Side-chain substitutions in a nanobody against a Mesorhizobium DUF6894 protein

The site on this DUF6894 domain-containing protein, from an unclassified Mesorhizobium, mixes acidic side chains with nonpolar ones across helix, strand and loop. A binder must cover the greasy surface without stranding charges away from water. All structures here are modelled, so every binding effect is a prediction rather than a measurement.

Target sequence: MALYYFDVDDNGTFYPDDEGTECDTFDQVKEEATRALVEIIKDSLPYGDRHKLVIKVREDGGAIVLRASII

Starting nanobody: QVQLVETGGGLVQAGGSLRLSCAASGRTFSDYVMAWFRQAPGTEREFVALILTPVFKLYADSVKGRFVISRDNDKNMAYLQMNSLKSEDTAIYYCGATRSRILPRLPRPEEYDYWGQGTQVTVSS

Backbone model:
């Protein structure tokens, strides 16, 4: 079980994760990043604008361990 | 149709803690953005926190580091853990839900489709 930080850049708006989330496995980290990506995108812009979404996951200590994106 | 009921409010001394709960009834709780807003007398309803997924949450600057929002989709519950409470946190706290996921930096109350009746939080000095 370790603490991971899920920073989100949604079409240029940055949402830093200062709280963090405990995950037992790296599979859980991937699942949560994917779920966030999908849920944010489901309510994407209504009329044809590109939706640039990046989720960067940092481990405790600051290293990026996963990047998930839709461009 | 979603019905929301808040519980957990009360009187607490400054520096203390409270945990608010929002029980949702109805279908597809997991499809909703859940949020907490608050309103003190003579003010507009103010954003406090929202949660879309366990790892995507937003907080008003005034509560960052003190409040923690969470949800349990299996139990249709949203929670607000309030720590290090201050007198300016005194307000009626409302749980809100919406399927609209347009995420401006400060979510607006008119973007939420469903509201509970509110629970009073009073912080004494």
């Amino acid at each position: 079980m370790a603490l991971y930080y899920f920073d989100v850049d949604d079409n240029g708006t940055f949402y830093p994760d200062d709280e963090g989330t405990e995950c037992d496995t790296f599979d859980q980290v991937k699942e949560e990043a994917t779920r966030a990506l999908v849920e944010i995108i489901k309510d994407s812009l209504p009329y044809g604008d590109r939706h640039k979404l990046v989720i960067k996951v940092r481990e405790d200590g600051g290293a990026i361990v996963l990047r998930a994106s839709i461009i | 149709q979603v019905q929301l009921v808040e519980t957990g409010g009360g009187l607490v001394q400054a520096g203390g803690s409270l945990r608010l709960s929002c029980a949702a009834s109805g279908r597809t709780f997991s499809d909703y953005v859940m949020a907490w807003f608050r309103q003190a007398p003579g003010t507009e309803r103010e954003f406090v926190a929202l949660i879309l997924t366990p790892v995507f949450k937003l907080y008003a600057d005034s509560v960052k580091g003190r409040f923690v929002i969470s949800r349990d989709n299996d139990k249709n519950m949203a929670y607000l853990q309030m720590n290090s409470l201050k007198s300016e946190d005194t307000a009626i706290y409302y749980c809100g839900a919406t399927r609209s996921r347009i995420l401006p930096r400060l979510p607006r109350p008119e973007e939420y489709d469903y509201w509970g009746q509110g629970t009073q939080v009073t912080v004494s000095s």

Numbering is sequential along each chain rather than by an antibody scheme. Substituted positions belong to the binder, with 52–59 in CDR2 and 99–102 in CDR3. Each mutant is made from, and compared with, the best design so far.

Mutant 1. F to L at position 56 replaces a ring lying against target V8, Y15 and I40, while S to G at position 100 removes a side chain grazing target D43. With these substitutions, predicted binding weakens sharply. No reliable pose emerges; lost nonpolar coverage or a looser CDR3 could be responsible.

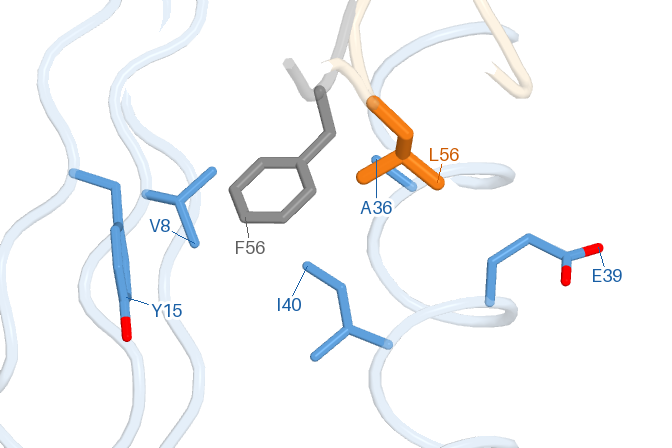
F to L at position 56 near target V8, Y15 and I40, with the old side chain gray, the new orange and target residues blue. The close-ups each come from a single predicted structure, whose polar contacts are dashed; the text counts only contacts that most of the models share.

Mutant 2. L to I at position 58 alters a contact with target Y15. R to D at position 101 replaces an arginine that forms a salt bridge with target E39 and lies near K42 and D43. Given both, the binder is predicted to bind far worse. Its placement is uncertain, but aspartate would plausibly repel the acidic neighbours.

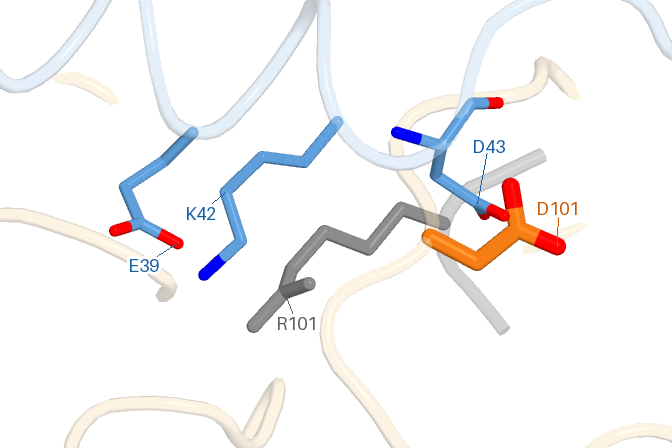
R to D at position 101, overlaid on the earlier pose, with target E39, K42 and D43.

Mutant 3. F to L at position 56, against target V8, Y15 and I40, now accompanies R to S at position 101, the partner of target E39. Due to this pair, the modelled interaction is severely undermined. No dependable arrangement is found. Serine cannot form the salt bridge, although leucine may also contribute.

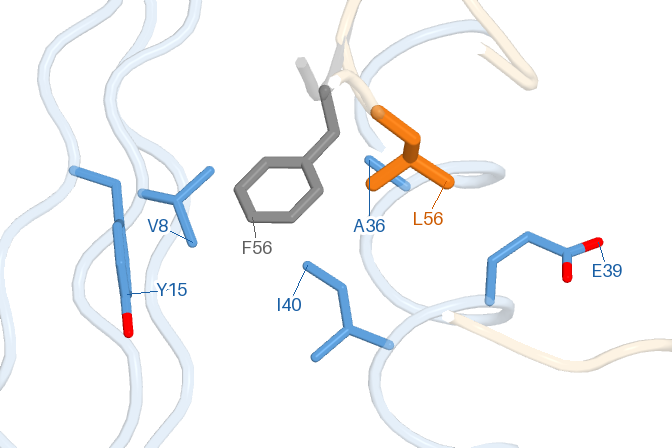
F to L at position 56, with target V8, Y15 and I40.

Mutant 4. F to V at position 56 shrinks the same ring, and I to V at position 102 shortens a residue whose backbone hydrogen-bonds to target D43. With both, predicted binding holds about steady, and the starting design stays. Binder V56 retains only target V8, V102 merely brushes D43, and K57 loses its packing against E19. Binder L103, however, now reaches target V8 and Y15, and R101 settles against E39, which may compensate.

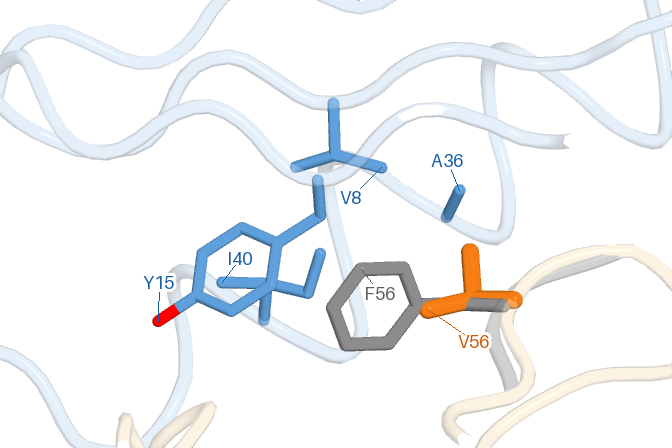
F to V at position 56, with target V8, Y15 and I40.

Mutant 5. P to R at position 54 replaces a proline skimming target T21 and E32, and K to E at position 57 reverses a charge paired with target E19. If given these, the binder is expected to bind much worse. The model cannot place it confidently; setting glutamate opposite E19 is a plausible cause.

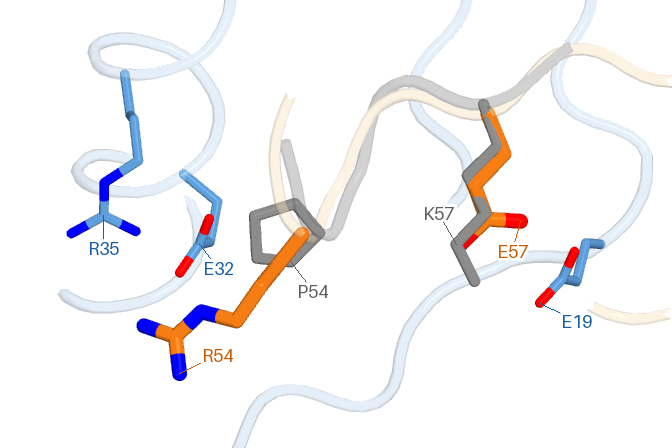
K to E at position 57 and P to R at position 54, overlaid on the earlier pose, with target E19, E32 and R35.

Mutant 6. L to G at position 52 removes a side chain resting on target E39 and I40. F to W at position 56 enlarges the ring against target V8, Y15 and I40. Due to these substitutions, the predicted interaction is greatly undermined. The pose is unresolved, though glycine could leave a cavity and tryptophan could crowd its neighbours.

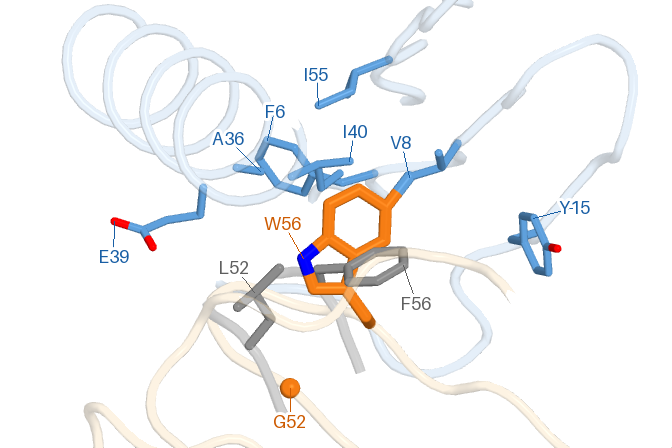
F to W at position 56 and L to G at position 52, with target V8, Y15, E39 and I40.

Mutant 7. V to I at position 55 lengthens a residue nestled among target F6, T21 and E32, while L to F at position 58 enlarges one touching target Y15. With both, modelled binding weakens greatly. No trustworthy pose remains, suggesting that at least one position has little room to spare.

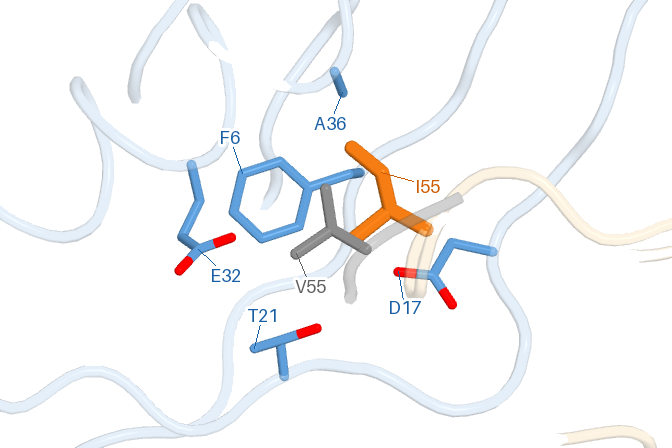
V to I at position 55, with target F6, T21 and E32.

Mutant 8. P to I at position 54, at the edge of target T21 and E32, comes with K to Y at position 57, the partner of target E19. Given this pair, the binder is predicted to bind worse. Its position is again doubtful, perhaps because tyrosine cannot replace lysine's charge.

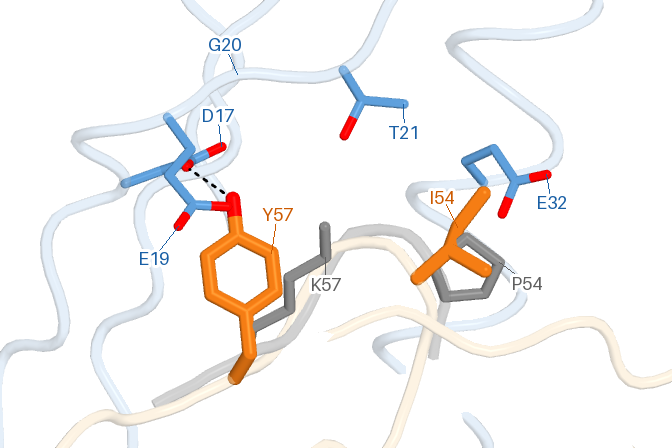
K to Y at position 57 and P to I at position 54, with target E19, T21 and E32.

Mutant 9. P to I at position 54, by target T21 and E32, is paired with I to N at position 102, whose backbone bonds to target D43. Due to these substitutions, the predicted interaction is reinforced, and both carry forward. Binder I54 lies against target E32, N102 has no stable contact, and R101 gains a hydrogen bond to the target E39 backbone. Closer packing may help, though credit cannot be divided. The result also points to losing lysine as mutant 8's problem.

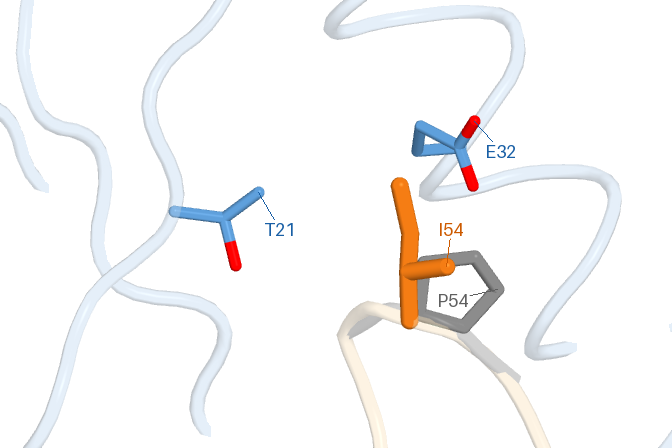
P to I at position 54, with target T21 and E32.

Mutant 10. V to S at position 55 puts a hydroxyl among target F6, T21 and E32. Y to E at position 59 replaces a hydrogen-bond partner of target E19. With these, predicted binding weakens steeply. No pose is credible; serine probably covers F6 poorly, and glutamate may repel E19.

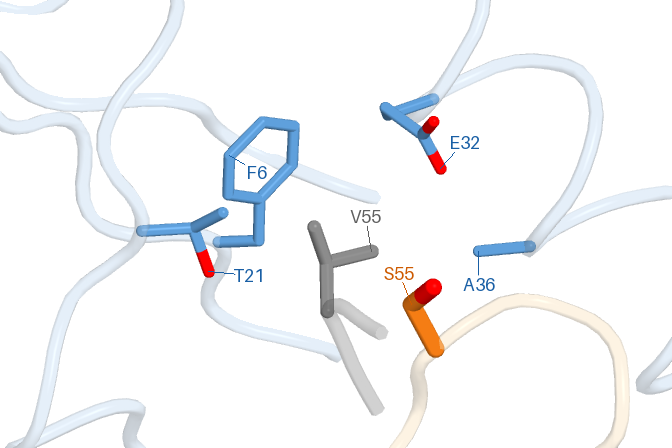
V to S at position 55, overlaid on the earlier pose, with target F6, T21 and E32.

Mutant 11. I to T at position 54 shortens the side chain against target E32, and Y to W at position 59 removes the hydroxyl from a partner of target E19. Given both, the binder is expected to bind worse. Binder T54 only grazes target T21 and E32, while W59 leans on E19 without the hydrogen bond. Either loss could explain the decline.

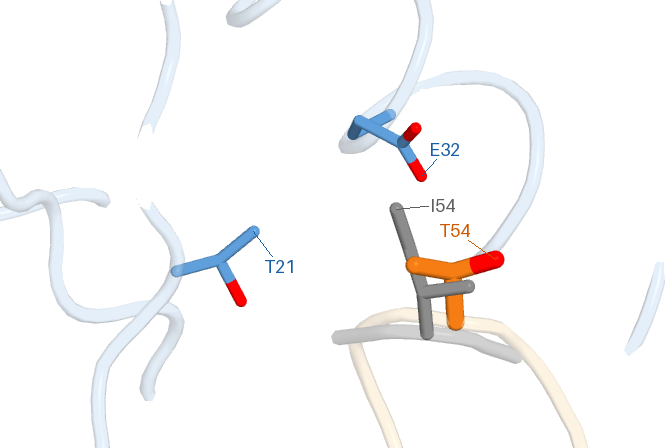
I to T at position 54, with target T21 and E32.

Mutant 12. F to W at position 56, against target V8, Y15 and I40, joins R to E at position 101, which bonds to target E39 and now touches I40 and K42. Due to this pair, the modelled interaction is heavily undermined. Placement is unreliable, and both crowding and charge repulsion are plausible.

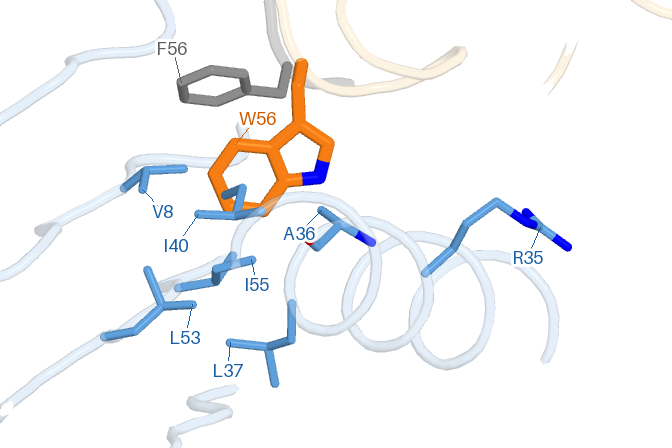
F to W at position 56, overlaid on the earlier pose, with target V8, A36 and I40.

Mutant 13. V to A at position 55 trims the contact with target F6, T21 and E32, alongside R to E at position 101, opposite target E39. With both, predicted binding weakens drastically. No settled pose appears. Alanine may leave a gap, and any attraction of glutamate to target K42 seems insufficient.

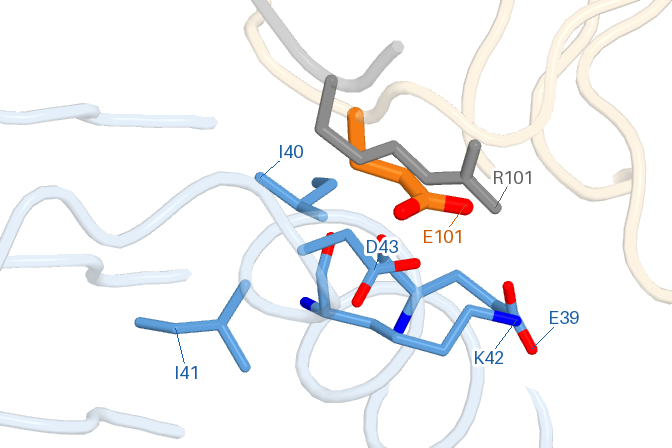
R to E at position 101, with target E39, I40, K42 and D43.

Mutant 14. L to D at position 52 and R to D at position 101 replace residues that both touch target E39 and I40. If given these, the binder is predicted to bind far worse. The complex is poorly defined, consistent with acids clustering around E39 and a charge covering nonpolar I40.

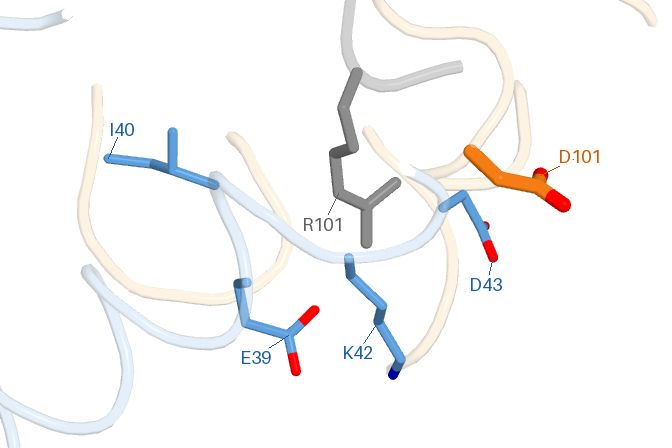
R to D at position 101, overlaid on the earlier pose, with target E39, I40, K42 and D43.

Mutant 15. L to I at position 58, against target Y15, comes with R to Y at position 99, which skims target D43. Due to these substitutions, the predicted interaction is reinforced, and both carry forward. Binder I58 still meets target Y15 and Y99 has no lasting contact, so the contacts do not explain the gain. Isoleucine's acceptance here suggests that aspartate caused mutant 2's decline.

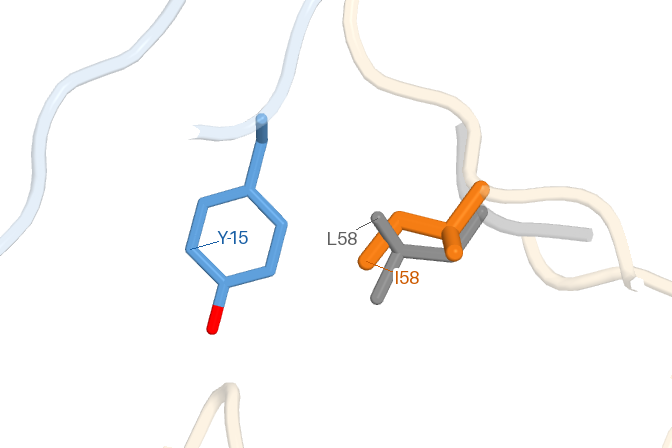
L to I at position 58, with target Y15.

Mutant 16. L to R at position 52 alters the contact with target E39 and I40. T to V at position 53 removes a hydroxyl beside target R35, A36 and E39. With both, modelled binding weakens considerably. No convincing pose results; arginine may be too bulky despite its complementary charge, or the hydroxyl may matter.

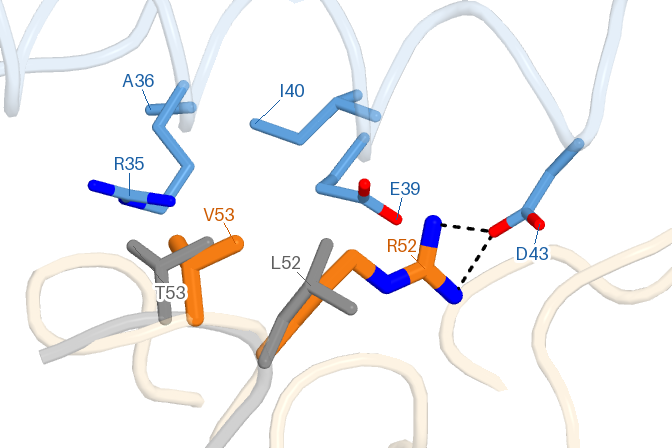
T to V at position 53 and L to R at position 52, with target R35, A36, E39 and I40.

Mutant 17. I to L at position 54 reshapes the contact with target E32, while Y to R at position 99 restores arginine where tyrosine has no regular partner. Given these, the binder is predicted to bind better, and both are kept. Binder L54 spans target T21 and E32, whereas R99 makes no persistent contact. Leucine's wider coverage is the likelier explanation, though it is not tested alone.

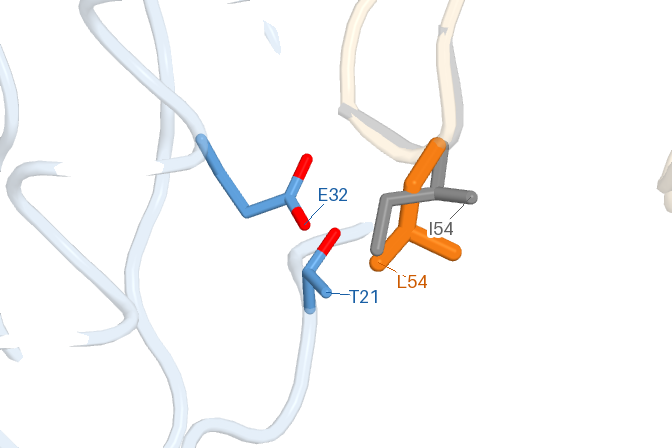
I to L at position 54, with target T21 and E32.

Mutant 17 is the best overall, with a confidently modelled interface and far better predicted binding than the start. It carries P to L at position 54, L to I at position 58 and I to N at position 102.

Final sequence: QVQLVETGGGLVQAGGSLRLSCAASGRTFSDYVMAWFRQAPGTEREFVALILTLVFKIYADSVKGRFVISRDNDKNMAYLQMNSLKSEDTAIYYCGATRSRNLPRLPRPEEYDYWGQGTQVTVSS

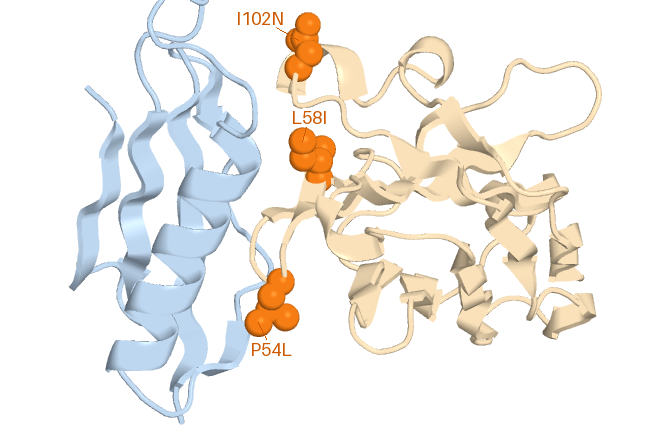
The final complex, with the target pale blue, the binder pale orange and side chains that differ from the start as orange spheres.

The predictions favor a closely fitted, largely nonpolar CDR2: binder L52 against target E39 and I40, T53 along helix residues R35, A36 and E39, L54 across T21 and E32, V55 by F6, and I58 on Y15. Binder F56 covers target V8, Y15 and I40, although valine is tolerated in a mutant where binder L103 shares that surface. L103 also meets target D10, Y15 and I40 in the final model.

Around this core, they favor complementary polar partners: binder R101 for target E39, K57 and Y59 for E19, and D31 for K42. The features to avoid appear to be acids at binder positions 52, 57, 59 and 101, large size changes at 52, any change at 55, and leucine or tryptophan at 56. Because substitutions come in pairs, each preference remains an inference.